Side-chain replacements in a minibinder against a Stormageddonvirus minor tail protein

The starting design is a helical minibinder of 68 residues, modelled with its third helix lying against a largely helical site on a Stormageddonvirus minor tail protein, or possibly one domain of it. Every structure and every effect on binding described here is predicted by computation, not measured.

Target sequence: MTARIPFRSTIRISRRVLEFLQGTHAYQSPNDRQIVSDVDRWLMEAIQNAEGDMRKDGSIRAELTTQERNALWNYVHTMRIGAQENLPDPDARGDYLAAKALMQQLEEI

Starting binder sequence: LSIFEKLMIKLKKYLDENSLDGIKEFFAELRAAIEKAVAKDPSISEDEGERIFYRTKFSVLDMYEQRQ

Backbone model:
């Protein structure tokens, strides 16, 4: 029996996406085990830990497992859909583009 | 065999062979199969098809990584 350490990839998360994530229940209530899955909790903890090394443009680099990347993809997919529904509003366009860009980064093999 | 059964056989083969190129071929074929299902079934939106594809892709990548 061989234990395996999950692979991690560095994902750059923009300020706009961070602001969206900070508004989610999972980010605000990471310890609520009855509502928030373990993977969502791990993702939000990784993001919170990475915020200590934030760049001047408000972006961070988070080291994420494949499960955490999947969870992030689902959050930003929801962000993209919501932003798309409010086009052509300029703030919605900014959110739409930020969500699309992160989804493209996460969709790469 | 159905298209999904054929795809699952290919996936198992490529995972056993540790073939990333084969897994990429599986993703391309799976995307095409899901796109056809979305086109034929009005109860499945394009957004749901996209969620199904990427849920599968991340699961497969996790399985591939665990075999390394």
């Amino acid at each position: 029996m061989t234990a395996r350490i999950p692979f991690r990839s560095t994902i750059r998360i923009s300020r706009r996406v961070l602001e969206f994530l900070q508004g989610t229940h999972a980010y605000q209530s990471p310890n609520d085990r009855q509502i928030v899955s373990d993977v969502d909790r791990w993702l939000m903890e990784a993001i919170q830990n990475a915020e200590g090394d934030m760049r001047k443009d408000g972006s961070i680099r988070a080291e994420l497992t494949t499960q955490e990347r999947n969870a992030l993809w689902n959050y930003v997919h929801t962000m993209r859909i919501g932003a798309q529904e409010n086009l052509p509003d300029p703030d919605a366009r900014g959110d739409y583009l930020a969500a699309k860009a992160l989804m493209q980064q996460l969709e790469e093999i | 065999l159905s298209i999904f059964e054929k795809l699952m056989i290919k996936l198992k083969k490529y995972l056993d062979e540790n073939s990333l190129d084969g897994i990429k071929e599986f993703f391309a074929e799976l995307r095409a199969a899901i796109e056809k299902a979305v086109a034929k079934d009005p109860s499945i939106s394009e957004d749901e098809g996209e969620r199904i594809f990427y849920r599968t892709k991340f699961s497969v990548l996790d399985m591939y990584e665990q075999r390394q």

The binder's Asp47, Glu50, Arg51, Tyr54 and Phe58 face a target surface that includes Trp73, His77 and Arg80. Further along, binder Glu65 and Gln68 reach target Phe7, while the second helix meets target Ile109. Each trial is compared with the baseline, the best design so far. Replaced residues are always the binder's, and their contact partners are the target's.

The first trial is Asp47Gly + Phe58Thr + Glu65Arg. Asp47 forms a salt bridge with Arg80, Phe58 rests against Thr66, Arg69, Asn70 and Trp73, and Glu65 touches Phe7, hydrogen-bonds to Thr66 and pairs with Arg69. The variant is predicted to bind much worse and cannot be placed reliably on the target. Removing two acids and an aromatic ring probably weakens the whole length of the interface.

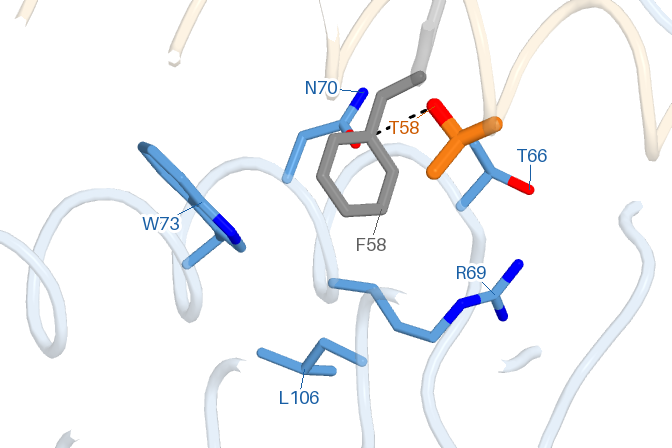
Phe58Thr beside target Arg69, Asn70 and Trp73, with the old side chain gray, the new one orange and target residues blue. Dashes in these pictures mark polar contacts in a single prediction; the text goes by what most predictions agree on, which may be fewer bonds.

Leu20His + Glu65Leu alters a leucine with no persistent target contact and the glutamate beside Thr66 and Arg69. The predicted effect is strongly negative, and the binding position is uncertain. Leucine cannot reproduce the glutamate's polar bonds, though histidine might also disturb the second helix.

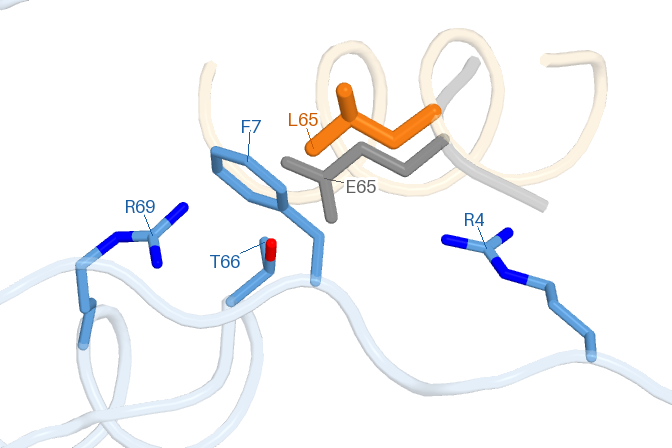
Glu65Leu with target Phe7, Thr66 and Arg69.

Next comes Arg51Asn + Tyr54Lys + Gln66Trp. Arg51 lies against Trp73 and hydrogen-bonds to His77 and Thr78, Tyr54 lies against Trp73 and hydrogen-bonds to Glu107, and Gln66 only grazes Arg4. By the model, this variant is far less likely to bind. No dependable arrangement emerges, perhaps because lysine lacks the flat face that tyrosine offers Trp73.

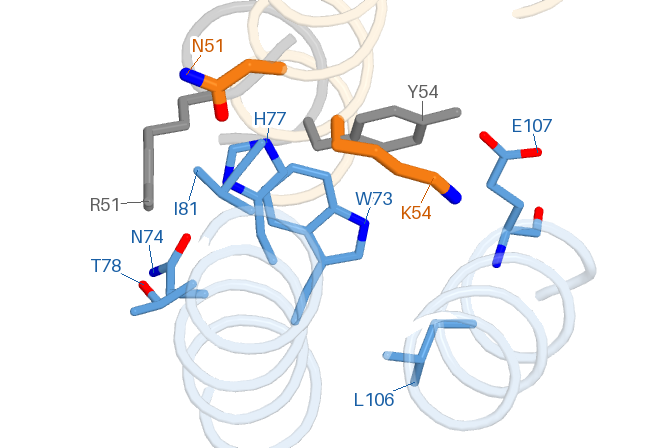
Tyr54Lys and Arg51Asn near target Trp73, His77 and Glu107.

Tyr54Gln + Asp62Tyr changes the same tyrosine and an aspartate at the fringe of Thr66 and Gln67. The pair is predicted to be severely damaging and leaves the complex poorly defined. Glutamine can still form hydrogen bonds, so the missing ring is a plausible cause, although neither replacement is tested alone.

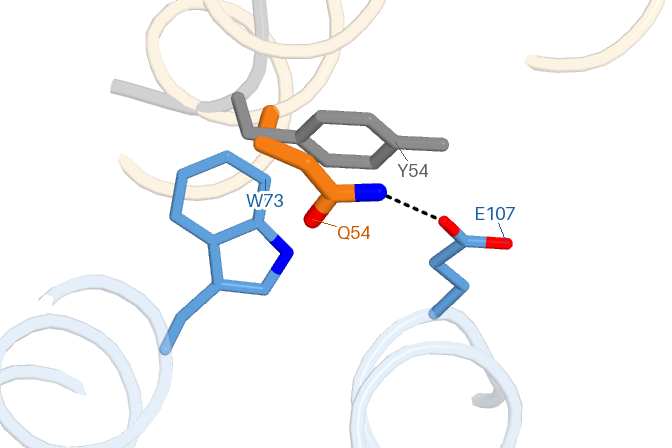
Tyr54Gln with target Trp73 and Glu107.

In Glu25Lys + Arg51Gln, the glutamate has no regular target partner, whereas the arginine reaches Trp73, His77 and Thr78. The design is predicted to bind worse, without a trustworthy placement. The cost could come from shortening residue 51 in these surroundings or from reversing the charge at 25.

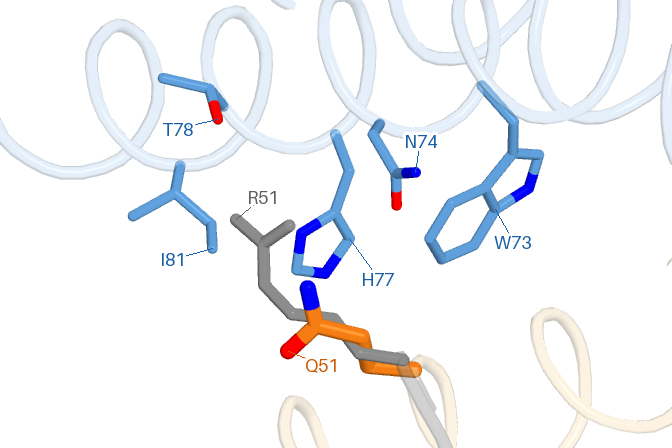
Arg51Gln near target Trp73, His77 and Thr78.

Lys24Phe + Arg55Lys + Gln68Arg involves more peripheral residues: Lys24 touches Ile109, Arg55 brushes Asn70, and the terminal Gln68 touches Phe7. The predicted effect is negative and large. With no settled complex, the contacts offer little explanation, though a new arginine near target Arg4 might be repelled.

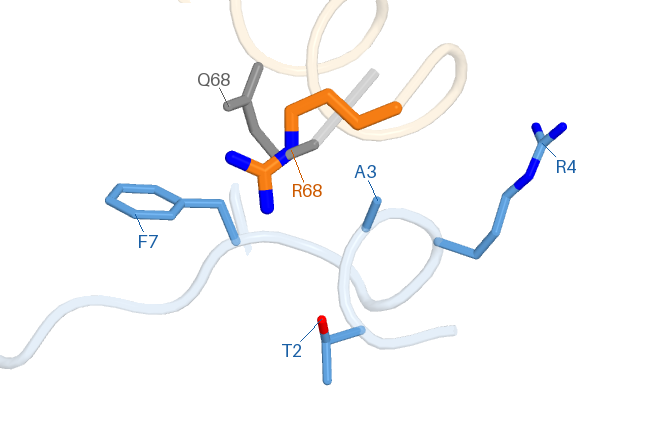
Gln68Arg beside target Arg4 and Phe7.

The following trial is Leu20Ile + Leu61Tyr + Arg67Thr. Of these residues only Leu61 meets the target, lightly, at Thr66 and Ile109. The variant is much less likely to bind, by the model, and its position is unresolved. Tyrosine may crowd the interface, and isoleucine and threonine, which branch close to the backbone, may suit the helices less well.

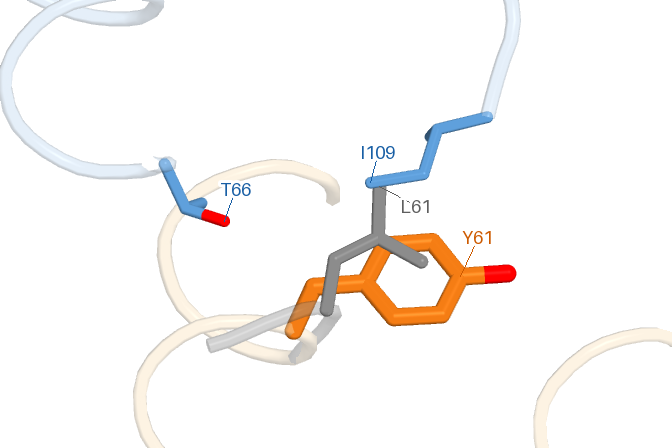
Leu61Tyr with target Thr66 and Ile109.

Glu50Leu + Arg51Met + Glu65Lys replaces three charged residues. Glu50 lies on Trp73, hydrogen-bonds to His77 and pairs with Arg80, though it is also close to the like-charged Glu107. Arg51 shares His77, and Glu65 pairs with Arg69. Binding is predicted to be far worse, with no credible docking. Any relief of repulsion from Glu107 is probably outweighed by losing both salt bridges.

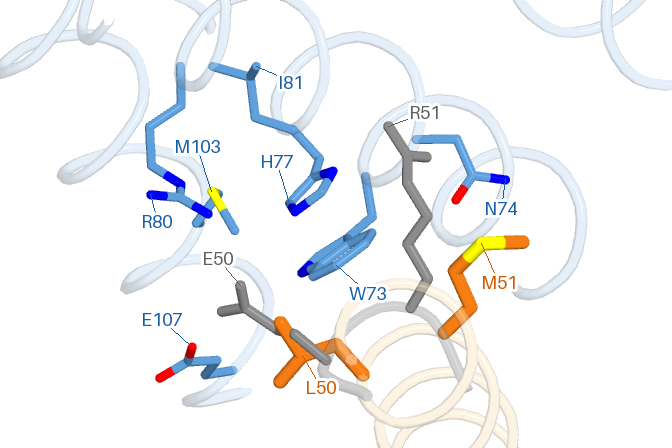
Glu50Leu and Arg51Met among target Trp73, His77, Arg80 and Glu107.

Glu50Asp + Arg51Gln + Tyr54Gln shortens three side chains that all touch Trp73. The combination is predicted to be highly damaging, and the model finds no reliable fit. Aspartate keeps the charge but may not reach Arg80, while the tryptophan again loses its aromatic partner.

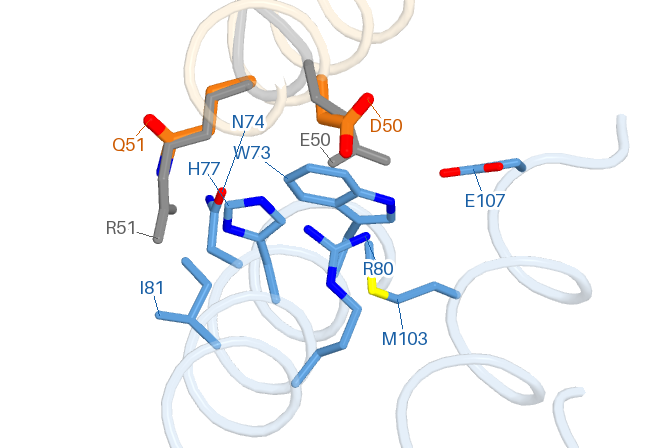
Arg51Gln and Glu50Asp near target Trp73, His77 and Arg80.

Leu20Phe + Tyr54Gln enlarges a residue without lasting target contact and changes the tyrosine between Trp73 and Glu107. The predicted effect is negative, and the placement is again doubtful. Glutamine at 54 has now appeared with three different sets of companions, each time at a loss, which casts suspicion on it.

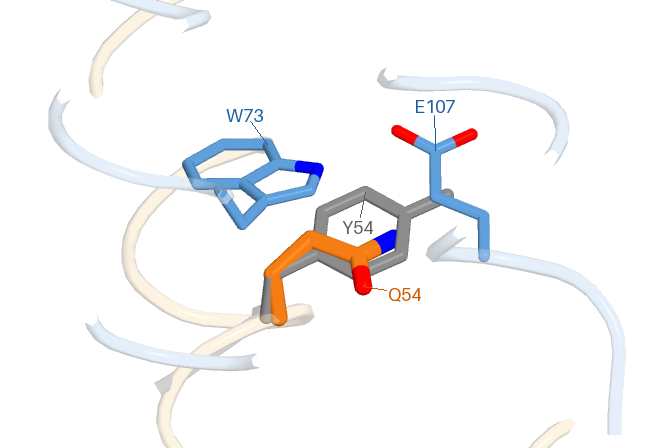
Tyr54Gln shown against target Trp73 and Glu107.

Arg51His + Tyr54Trp + Arg67Tyr puts new rings at two positions facing Trp73 and at one without a consistent partner. The variant is predicted to bind much worse and has no well-defined position. Tryptophan may be too bulky at 54 and lacks the hydroxyl that suits Glu107, but the other replacements could also contribute.

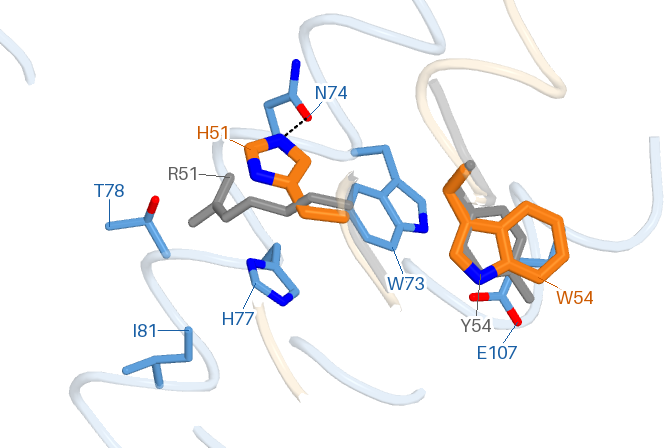
Tyr54Trp and Arg51His near target Trp73, His77 and Glu107.

In Leu20Phe + Arg31Lys + Asp62Tyr, only the aspartate starts with any regular target contact, a marginal one with Thr66 and Gln67. This design is more likely to bind, by the model, and becomes the baseline with all three replacements. Tyr62 settles against Gln67 and Phe20 just reaches Ile109, while Lys31 makes no sustained contact. Elsewhere, Arg51 loses its hydrogen bonds to His77 and Thr78, and Phe58 leaves Thr66. The rings may help by covering more surface at the edges of the site. Both appeared earlier alongside Tyr54Gln, which further implicates that replacement in those losses.

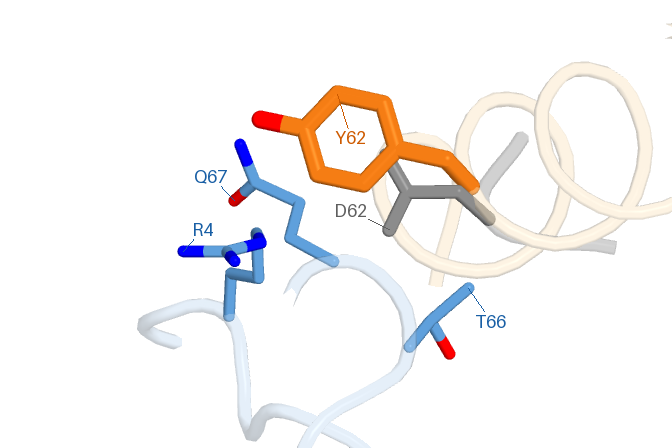
Asp62Tyr with target Arg4, Thr66 and Gln67.

Glu48Gln + Tyr54Phe + Ser59Asp changes two residues with no stable target partners and removes the hydroxyl that Tyr54 directs at Glu107. The variant is predicted to bind worse than the new baseline. Phe54 still contacts Trp73 and Glu107 but forms no hydrogen bond, and Arg51 regains its bond to His77. As Gln48 and Asp59 make no lasting contact, the hydroxyl is the likeliest explanation, though the altered charges may matter.

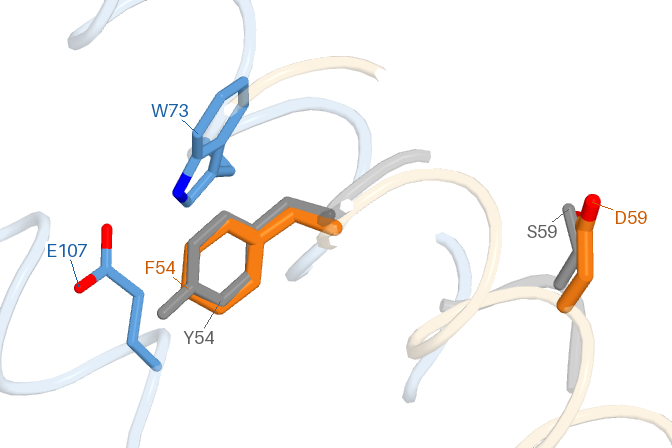
Tyr54Phe and Ser59Asp, with target Trp73 and Glu107.

Phe27Trp + Tyr54Arg + Phe58Tyr alters three aromatic residues. Phe27 now only skims Ile109, Tyr54 spans Trp73 and Glu107, and Phe58 sits against Arg69, Asn70 and Trp73. The predicted effect is strongly negative, and the arrangement cannot be trusted. Arginine could in principle pair with Glu107 but may fit less well than tyrosine, and there may be no room for a hydroxyl at 58.

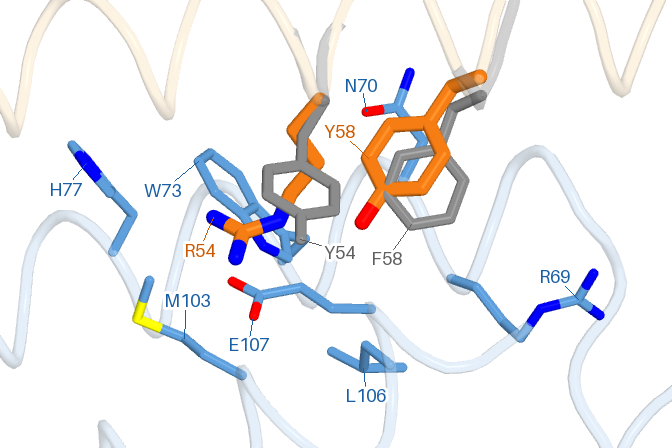
Phe58Tyr and Tyr54Arg near target Asn70, Trp73 and Glu107, with the variant laid onto the earlier design's pose.

Phe58Leu + Glu65Asp keeps the hydrophobic character of the residue beside Trp73 and the charge of the one touching Phe7 and Thr66. The pair is predicted to be very damaging, leaving no convincing complex. Both new side chains are smaller, which suggests that shape or reach matters at one or both positions.

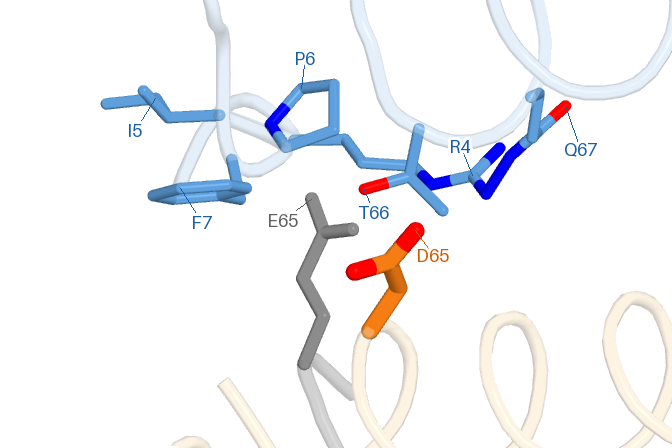
Glu65Asp near target Arg4, Phe7 and Thr66.

Arg51Gln + Arg55Asn exchanges two arginines for neutral amides. In this baseline Arg51 merely leans on His77, and Arg55 has no persistent partner. The design is predicted to bind far better, and both replacements enter the baseline. Gln51 lies against Trp73, and both amides hydrogen-bond to Asn74, whose own amide can donate and accept such bonds. The backbone of Asp47 also gains a hydrogen bond to His77, and Phe58 reaches Leu106, suggesting that the helix seats more closely. Arg51Gln accompanied predicted losses twice before, so any benefit from it may depend on Asn55 or on the rest of the design.

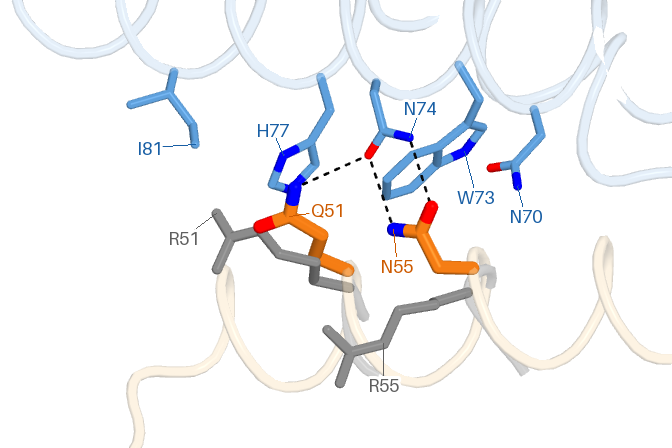
Arg51Gln and Arg55Asn with target Trp73, Asn74 and His77.

Glu50Asp + Glu65Leu changes the glutamate that engages Trp73, His77 and Arg80 and the one that meets Phe7 and Thr66. By the model, the variant is far less likely to bind. Asp50 keeps only a faint contact with Trp73, losing the hydrogen bond and salt bridge. Leu65 still touches Phe7 but cannot bond to Thr66, and the backbone bond from Asp47 to His77 disappears. Aspartate seems too short and leucine too nonpolar, although their separate costs are unknown.

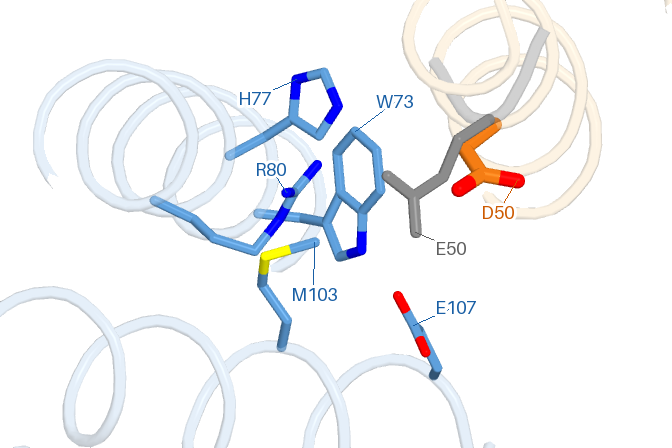
Glu50Asp near target Trp73, His77 and Arg80.

The best design overall carries Leu20Phe + Arg31Lys + Arg51Gln + Arg55Asn + Asp62Tyr. It is predicted to bind far better than the starting design, and its interface is modelled with confidence.

Final binder sequence: LSIFEKLMIKLKKYLDENSFDGIKEFFAELKAAIEKAVAKDPSISEDEGEQIFYNTKFSVLYMYEQRQ

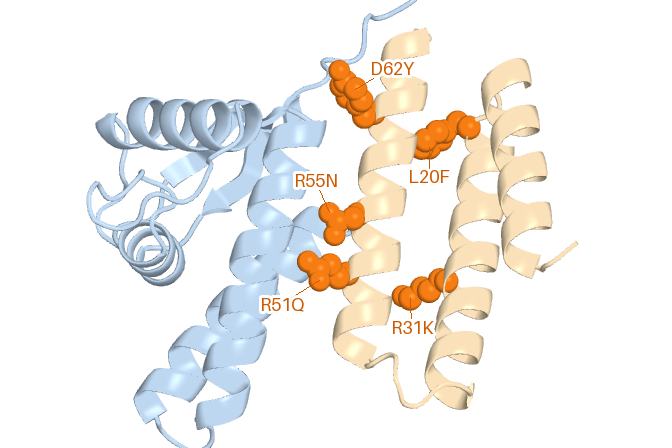
The whole final complex, with the target pale blue, the binder pale orange and the side chains that differ from the start as orange spheres.

For this target, the predictions favor a helix that surrounds Trp73 and satisfies the polar groups beside it. Binder Tyr54 supplies a ring for Trp73 and a hydroxyl for Glu107, while Phe58 fits among Arg69, Asn70, Trp73 and Leu106. Acids at 47 and 50 pair with Arg80, with glutamate at 50 long enough to bond to His77 as well. Glutamine at 51 and asparagine at 55 together suit Asn74, and glutamate at 65 reaches Thr66 and Phe7. At the margins, binder Tyr62 covers and hydrogen-bonds to target Gln67, binder Phe20, Phe27 and Lys57 gather around target Ile109, and Lys57 also bonds to the backbone of Glu107.

The predictions disfavor designs that replace Tyr54 or Phe58, even with similar residues, or that shorten or remove the acids at 50 and 65. Because every trial combines replacements, these preferences are firmer for the groups tested than for any single side chain.